# Minibinder design against a halobacterial DUF4166 protein

The target was a DUF4166 domain-containing protein from Halobacteria, possibly a single domain of the full protein.

Target sequence: MNSVFERALGPAYADLHPAIQERYALTSTDNRRCVGHGQMRSIKRNRLALPVLWAGTNRNLLFPETGTDVPFQVRTVPFDENGVESVAYIRWFDVGPGRRFDAYMQYDEERDCIVDVLGTYRTLHTELRLTATSTGALHIETGDQWFVYGHRSIAIPKPLRADVNVTERYDDDRDRFEIAVAISNPLVGFVFGYDGWFTVEYEESPGLRSEDAPANVGDLR

Starting binder, 86 residues: GEEEIEKINKKLAKKLKKVRKRMDKKAKKKYGDDKRKRAVFYAGLYIKYAMEGAEYPKSPDVYMDNADSFSVSVIELMQEAEEEAQ

Predicted structure:
């Protein structure tokens, strides 16, 4: 019944713009996904962060390429993972060889927030705190972050955390979504960010497909 | 079995110690007295080895210990940079 995002926002979900409510209300039983197409007006990064960004390129995380008016796609795919309501949030950017930025989200009852699982091997975990702004935009901030090693988890020290801020709003005049993402860190300040627009379509989706998962991630050793 | 894994871990730990020495020389040569840039260099190594430990679960403790040593270096260099700025 309730999506991962409805659970995270609780009563505040109703304060979101109706188009955002529709986009984020999808559940694994809706047999639908949301596919967005558009452009990122700007993709920027801090040159000081290049070693970290380079480390992410093989894992469908951040990337060092920048650009303007970059073709962009985002897929929001609800699915059931062993009885747990889940959402895959898969971004694609037409820079370099074509870059992905993959995330998998579930509501964590003990933490009372969404836990976002990032990267090809689902190793980076981060808390997401969602709010609805006074203008009906969705705002997302990160909390604690950790790596998962099989049965173990290792907290990321605060100086090494990625402080992520996302704002998604709906522009009624242009009839499209607007998104801005800014990632910073106490060590370097601004790390990586993008902003732009996209429009969405809803299509039948009985869950995850093979193209939703990262390809060729196998034998990294 | 368990002895084979320990043998692999010892070999990997020696390899990572050699990598650490090489990376220390590289950081000093390339960045010198720039503590912030050296800290960023080690932050990249922290992430690399933390992610490799999660991706190759045969030796997670060795990768975790290695990653943690880089995180300590990041913290120390940032503290030094702050002290130098005062």
């Amino acid at each position: 019944m309730n999506s991962v995002f409805e659970r995270a926002l609780g009563p505040a979900y109703a304060d979101l713009h109706p188009a955002i409510q529709e986009r984020y209300a999808l559940t694994s039983t809706d047999n639908r996904r949301c596919v967005g197409h558009g452009q990122m007006r700007s993709i920027k990064r801090n040159r000081l962060a290049l070693p970290v960004l380079w480390a992410g390129t093989n894992r469908n995380l951040l990337f060092p390429e920048t650009g303007t008016d970059v073709p962009f796609q985002v897929r929001t795919v609800p699915f059931d993972e062993n009885g747990v309501e889940s959402v895959a949030y898969i971004r694609w950017f037409d820079v370099g060889p074509g870059r992905r930025f993959d995330a998998y989200m579930q509501y964590d009852e003990e933490r009372d927030c969404i836990v976002d699982v990032l990267g090809t091997y689902r190793t980076l975990h981060t808390e997401l705190r969602l709010t609805a702004t006074s203008t009906g935009a969705l705002h997302i901030e990160t909390g604690d972050q950790w790596f998962v090693y099989g049965h173990r988890s290792i907290a990321i020290p605060k100086p090494l955390r990625a402080d992520v801020n996302v704002t998604e709003r709906y522009d009624d005049d242009r009839d499209r979504f607007e998104i801005a993402v800014a990632i910073s860190n106490p060590l370097v300040g601004f790390v990586f960010g993008y902003d732009g627009w996209f429009t969405v379509e809803y299509e039948e989706s009985p869950g995850l497909r093979s193209e939703d998962a990262p390809a060729n991630v196998g034998d990294l050793r | 079995g368990e002895e084979e894994i320990e043998k692999i871990n010892k070999k990997l730990a020696k390899k990572l110690k050699k990598v650490r020495k090489r990376m220390d020389k590289k950081a000093k040569k390339k960045y010198g007295d720039d503590k912030r840039k050296r800290a960023v260099f080690y932050a990249g190594l922290y992430i690399k080895y933390a992610m490799e430990g999660a991706e190759y679960p045969k030796s997670p403790d060795v990768y975790m210990d290695n990653a943690d040593s880089f995180s300590v270096s990041v913290i120390e260099l940032m503290q030094e940079a702050e002290e130098e700025a005062q």

The site combined helical target residues (V52, L160), strand residues (T123, F147, Y149, R152, I154) and loops (R59, Y121, L187). The binder met it with helices 2 and 3. All structures and outcomes here came from prediction, and no binding was measured.

Every mutation was in the binder. Each variant was built on the baseline, the best design up to that point, and compared with it.

## Helix 2 and the start of helix 3

The first variant was A39V+Y46W+A54W+P60W. In helix 2, A39 had grazed target L187, Y46 had lain against target F147 and L160, and A54 against target T123. P60, in helix 3, had touched target Y149. With these mutations, predicted affinity fell sharply. No reliable pose emerged. The tryptophans may have overfilled the interface, though no single one could be blamed.

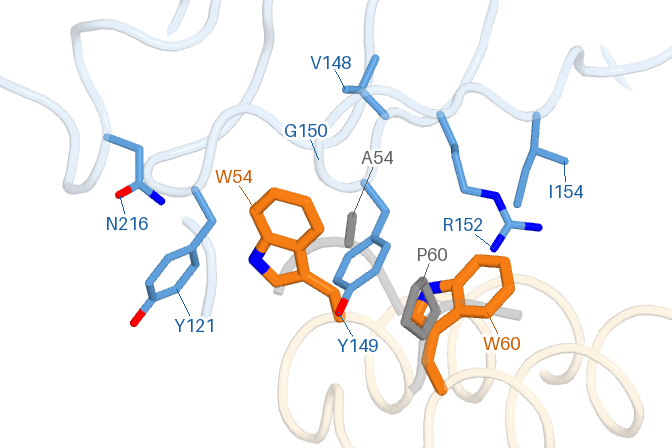
A54W and P60W near target Y121, Y149 and R152, with old side chains in gray, new ones in orange and target residues in blue. Each close-up shows one of several predicted models, with close polar atoms joined by dashes; the discussion ignores those that don't recur across predictions.

A50G+M51K changed A50, which touched target F147 and hydrogen-bonded through its backbone to target Y149, and M51, which met target R59 and L61. Predicted binding strength seemed far lower than the baseline's. The binder had no dependable placement. Glycine tends to loosen helices, and lysine would bring positive charge near an arginine, so either could have hurt.

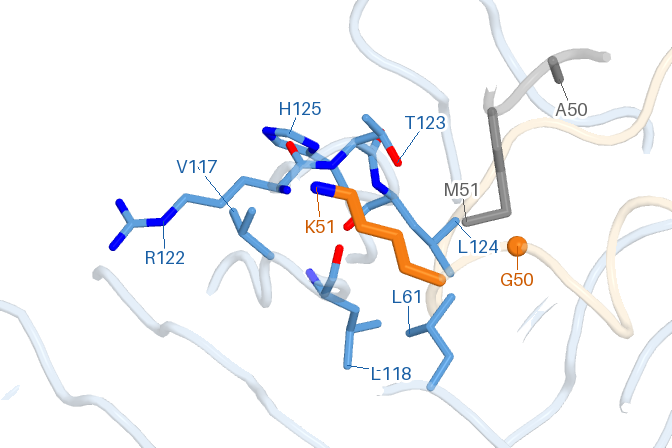
M51K and A50G laid onto the earlier design's pose, near target L61, T123 and L124.

K48Y replaced a helix 2 lysine with no stable target contact. Predicted affinity for the target: about unchanged. The tyrosine only brushed target A55, probably burying too little to matter. Binder M51 also reached target A55, and binder P57 target R221. The baseline was kept.

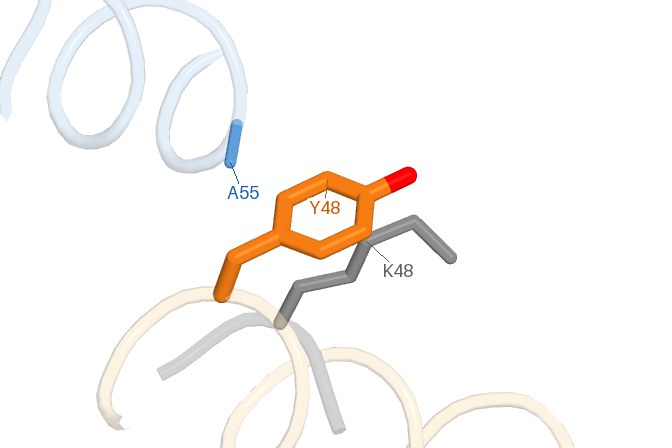
K48Y beside target A55.

R36M+A54F altered R36, hydrogen-bonded to the backbone of target L187, and A54, next to target T123. With this pair, affinity was expected to decrease. The pose was uncertain. Methionine could not make the arginine's hydrogen bond, and phenylalanine may have been too large.

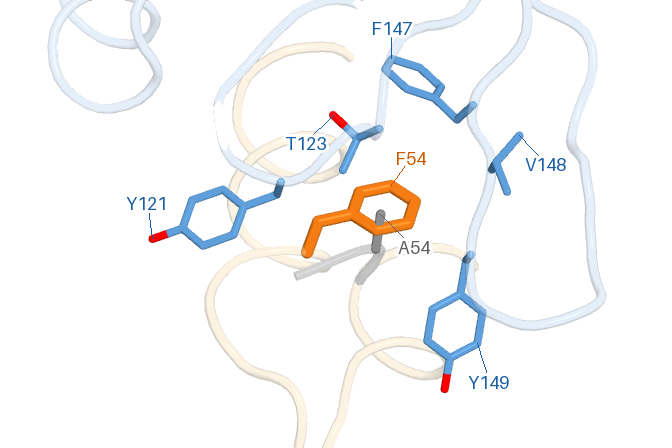
A54F among target Y121, T123, F147 and Y149.

## The middle of helix 2

A43L changed an alanine in marginal contact with target L160 and L187. Modelled binding strength seemed far higher than the baseline's. The leucine settled against target V52 and L160, while binder I47 gained target A55 and binder I75 gained target L160. It probably filled a hydrophobic gap that alanine was too short to reach across. This variant became the baseline.

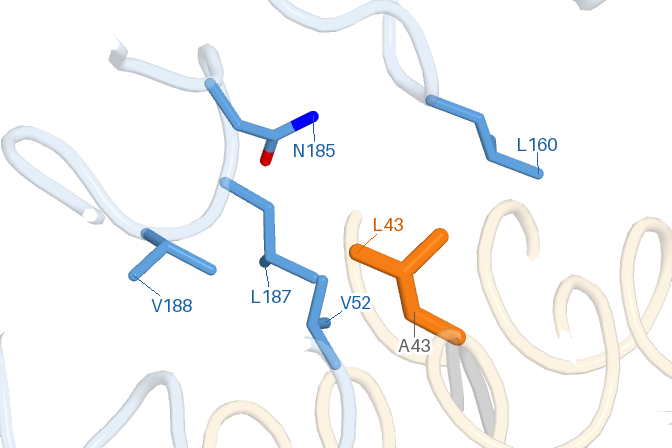
A43L among target V52, L160, L187 and V188.

K37Q+A50F changed K37, which rested on target L48, and A50, beside target F147 and Y149. Predicted affinity: worsened. Q37 added a hydrogen bond to the backbone of target L48, and F50 reached target I154. However, the backbone bond to target Y149 disappeared, as did the contacts of binder I47 with target V52 and binder I75 with target L160. The ring may have wedged the helix away.

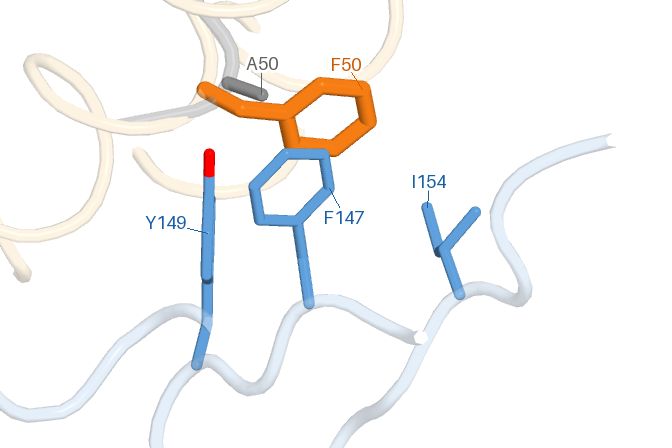
A50F beside target F147, Y149 and I154.

A50R+E55L changed the same alanine along with E55, which formed a salt bridge with target R59 and touched target Y121. Given both, computed affinity decreased. R50 kept the backbone bond and spread over target F147, Y149 and I154, but L55 retained only target Y121. Binder P60 and I75 lost their contacts with target Y149 and L160, respectively. The missing salt bridge or crowding at position 50 could have been responsible.

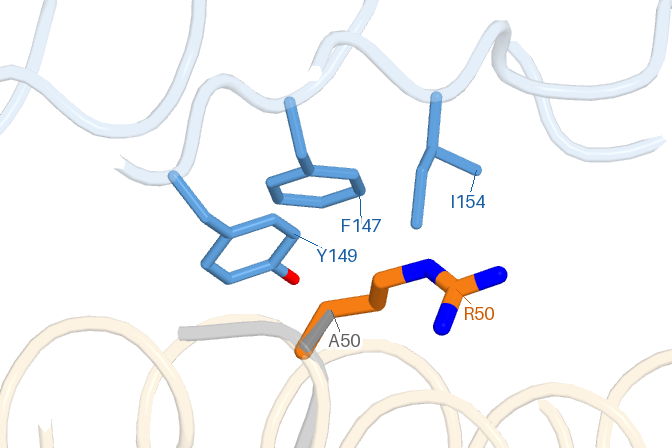
A50R beside target F147, Y149 and I154.

## Helix 2 from target L187 to R59

V40K+E55L again replaced the partner of target R59, this time with V40, which nestled against target P51, L187 and V188. Predicted binding seemed much weaker than the baseline's. K40 kept only target L187. L55 touched target R59 and Y121 and made a backbone hydrogen bond with target R221, but no salt bridge. Binder L43 shifted from target V52 toward L187, and binder I47 and I75 lost contacts. A charge probably suited valine's nonpolar surroundings poorly.

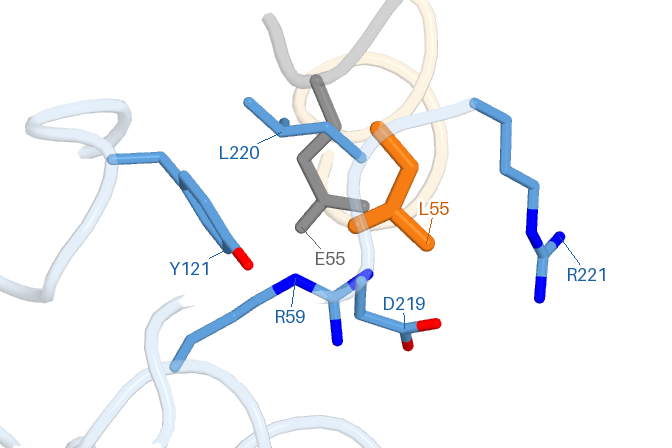
E55L near target R59, Y121 and R221.

In A39K+F41M+G53N+E55V, A39 had touched target L187, F41 and G53 had skimmed target P51 and Y149 respectively, and E55 had paired with target R59. Expected affinity: greatly worsened. No trustworthy pose was found, leaving the cause open. A lysine beside a leucine and the removal of the acid were both plausible costs.

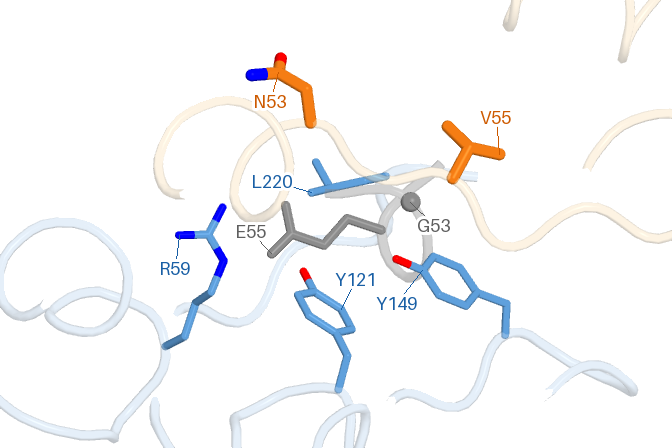
E55V and G53N laid onto the earlier design's pose, near target R59, Y121 and Y149.

E52Y+E55W replaced the glutamates salt-bridged to target R59, of which E55 also touched target Y121. With these aromatics, predicted affinity dropped steeply. Y52 hardly reached the arginine, W55 kept only target Y121, and binder M51 lost target L61. The rings apparently could not substitute for charge pairing.

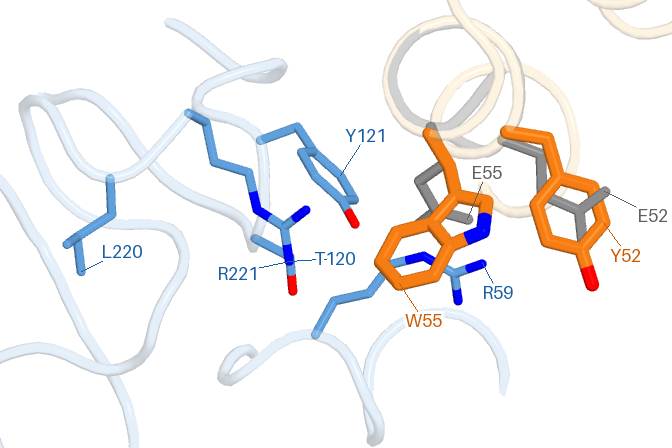
E55W and E52Y near target R59, Y121 and R221.

## The target Y149 strand and outlying positions

G53A+M64I changed G53, in faint contact with target Y149, and M64, which lay across target Y149, R152 and I154 from helix 3. Modelled binding strength seemed higher than the baseline's. A53 now sat against target Y149 and I64 kept methionine's partners, although binder M51 lost target L61 and binder P60 lost target Y149. Alanine may have steadied the helix and filled a small gap, but its share could not be separated from isoleucine's. Both were carried forward.

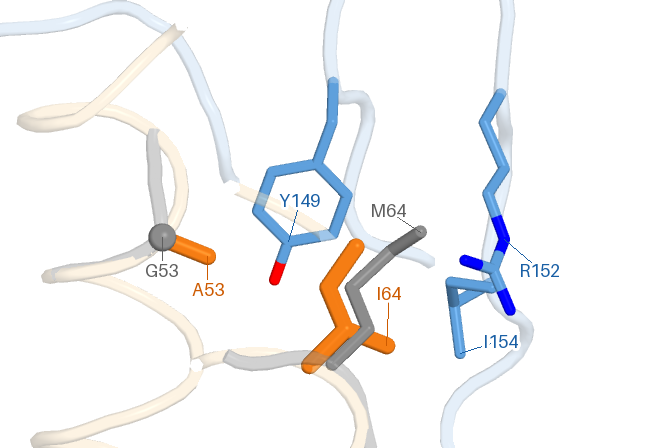
M64I and G53A beside target Y149, R152 and I154.

K15E reversed the charge of a helix 1 residue with no lasting target contact. Predicted affinity: essentially maintained. The glutamate also stayed clear of the target, which likely explained the result, though binder I64 lost touch with target R152. The baseline stood.

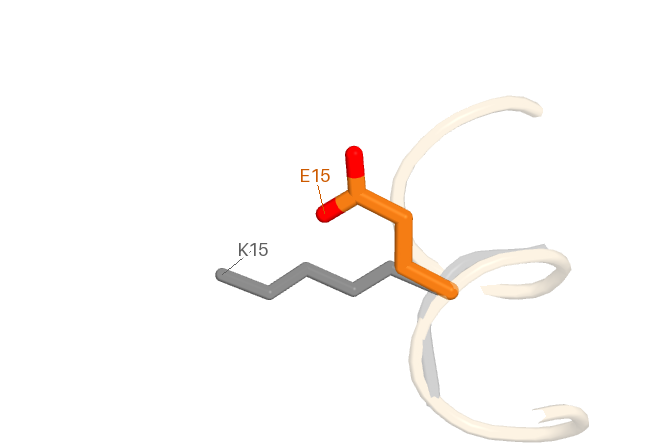
K15E, with no target residue close enough to be drawn.

A54L+M78R changed A54, by then enclosed by target Y121, T123 and Y149, and M78, which met target L187 from helix 3. With this combination, affinity was predicted to decrease. L54 kept the same neighbors, and R78 added target P159, so the contacts did not explain the decline. Crowding at 54 or a charge against a nonpolar surface was possible.

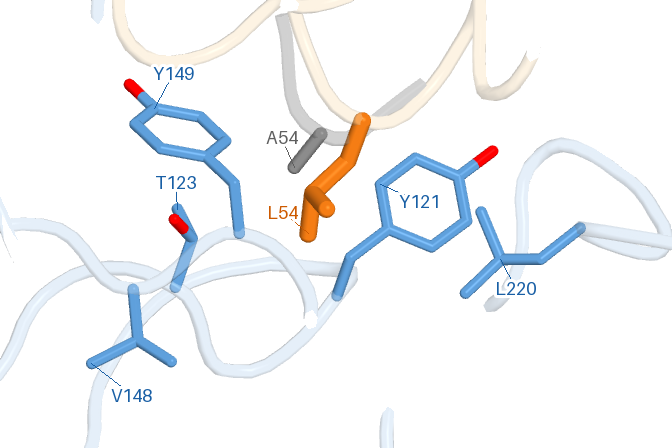
A54L among target Y121, T123 and Y149.

## The contact face of helix 2

In R36W+L43E+I47V+M51F, R36 had bonded to the backbone of target L187. L43 had touched target V52 and L160, I47 target V52 and A55, and M51 target R59 and F147. Computed binding strength seemed far below the baseline's. The pose could not be established. Glutamate in the hydrophobic spot at 43 was a likely cause, though untested alone.

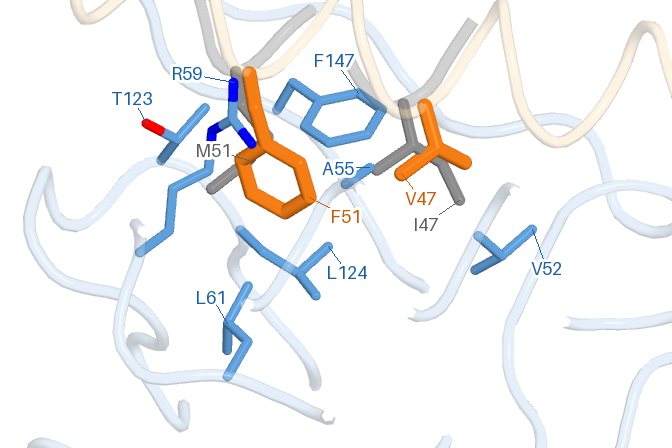
M51F and I47V near target V52, A55, R59 and F147.

A53N replaced the alanine against target Y149. Predicted affinity: worsened. Asparagine still touched the tyrosine, so the contacts offered no explanation. Its larger, polar side chain and weaker helix preference probably fitted less well.

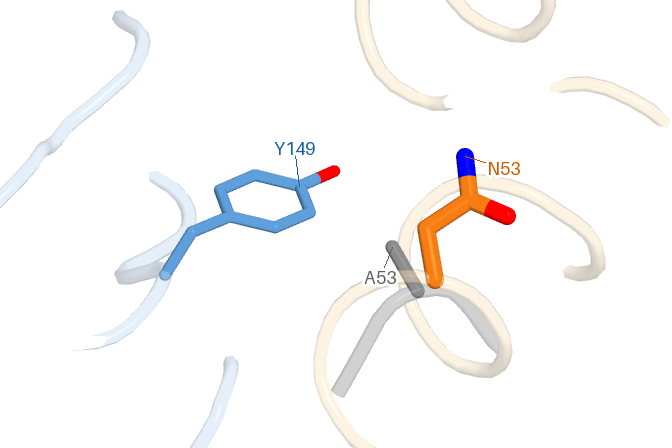
A53N beside target Y149.

Y46T+A54V changed Y46, against target F147 and L160, and A54, among target Y121, T123 and Y149. With both in place, expected affinity fell a long way. T46 made no sustained contact, while V54 kept its neighbors. Binder A50 and A53 lost their hold on target Y149, which met binder P60 and D61 instead, and binder M51 lost target F147. Losing the ring and adding β-branched residues to the helix may have unseated it.

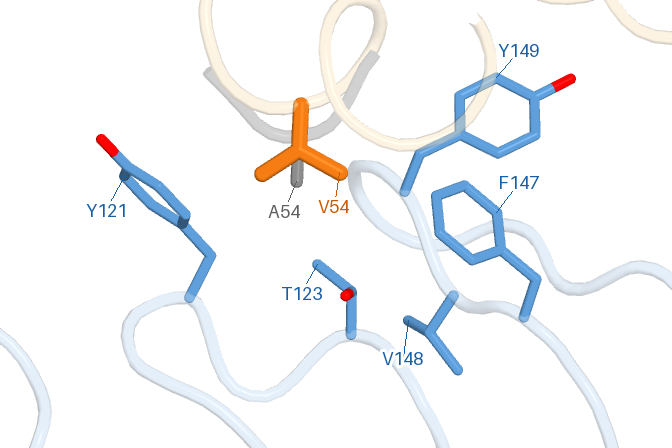
A54V among target Y121, T123, F147 and Y149.

## Helices 2 and 3 together

E52P+E55T+I64K+V74I changed the glutamates paired with target R59, I64 on target Y149, R152 and I154, and V74 on target L160. Predicted binding seemed much weaker than the baseline's. The salt bridges vanished, K64 kept only target I154, and I74 added target L187. Binder A54 lost target T123 and binder I75 lost target L160. Beyond the missing acids, proline may have distorted the helix and lysine may have been repelled by target R152.

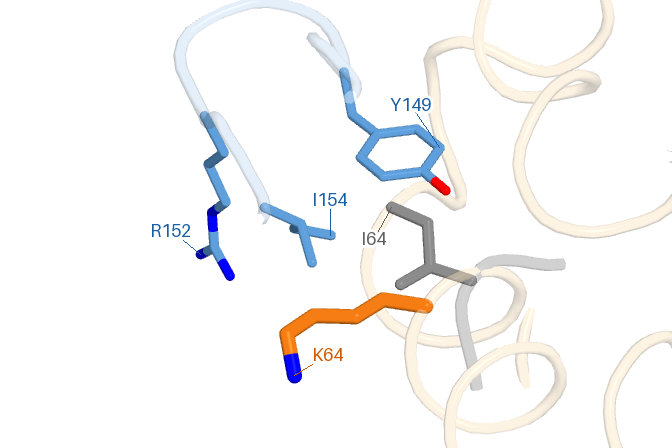
I64K near target Y149, R152 and I154.

In F41L+K48Y+P60E+S71A, F41 had only brushed target P51, K48 target A55 and R59, and S71 target L160, while P60 no longer had a steady contact. Predicted affinity: improved. L41 packed against target P51, Y48 against target W54, and E60 against target Y149 while forming a salt bridge with target R152. A71 remained marginal. Binder M51 lost target F147 and binder I64 lost target R152. The new packing and charge pair probably outweighed these losses, but no mutation could be credited individually, and K48Y alone had been neutral on the starting design. All four were kept.

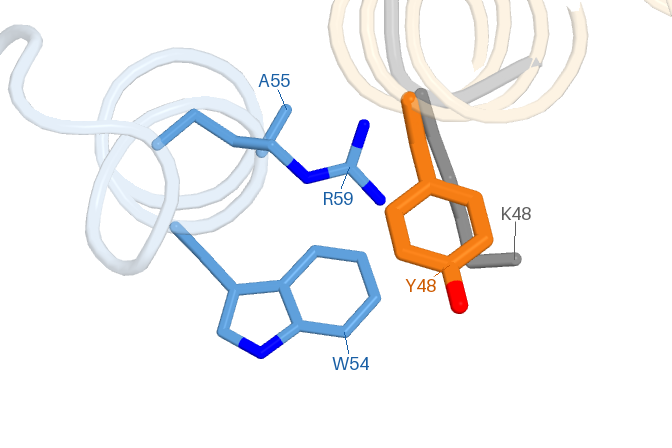
K48Y near target W54, A55 and R59.

## The resulting interface

The best design overall carried F41L+A43L+K48Y+G53A+P60E+M64I+S71A. It was predicted to bind far better than the start, with a confidently modelled interface.

Final sequence: GEEEIEKINKKLAKKLKKVRKRMDKKAKKKYGDDKRKRAVLYLGLYIYYAMEAAEYPKSEDVYIDNADSFAVSVIELMQEAEEEAQ

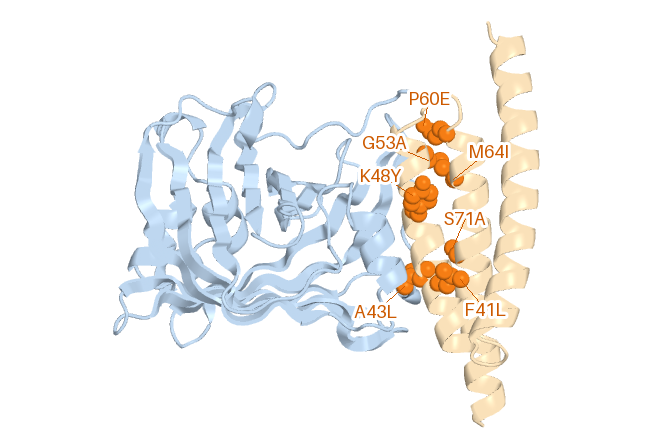
The final complex, with the target in pale blue, the binder in pale orange and side chains differing from the start as orange spheres.

## What the target wanted from a binder

The predictions favored nonpolar side chains across the middle of the site. The clearest case was leucine at binder position 43, against target V52 and L160. Around it, binder Y46 covered target F147 and L160, binder V40, L41, I47 and Y48 met the target's P51–A55 helix, and binder V74, I75 and M78 met target L160 or L187.

Near target Y149, they favored alanine at binder positions 50, 53 and 54, and a hydrophobic residue at 64. They also favored acids facing the arginines: binder E52 and E55 for target R59, and binder E60 and D61 for target R152.

The changes to avoid, by these predictions, were larger side chains at 50 or 54, asparagine at 53, a small residue at 46, loss of the acids at 52 and 55, and charges at the nonpolar positions 40, 43, 51, 64 and 78. Only the warning about 53 rested on an isolated mutation; the others were inferred from combinations.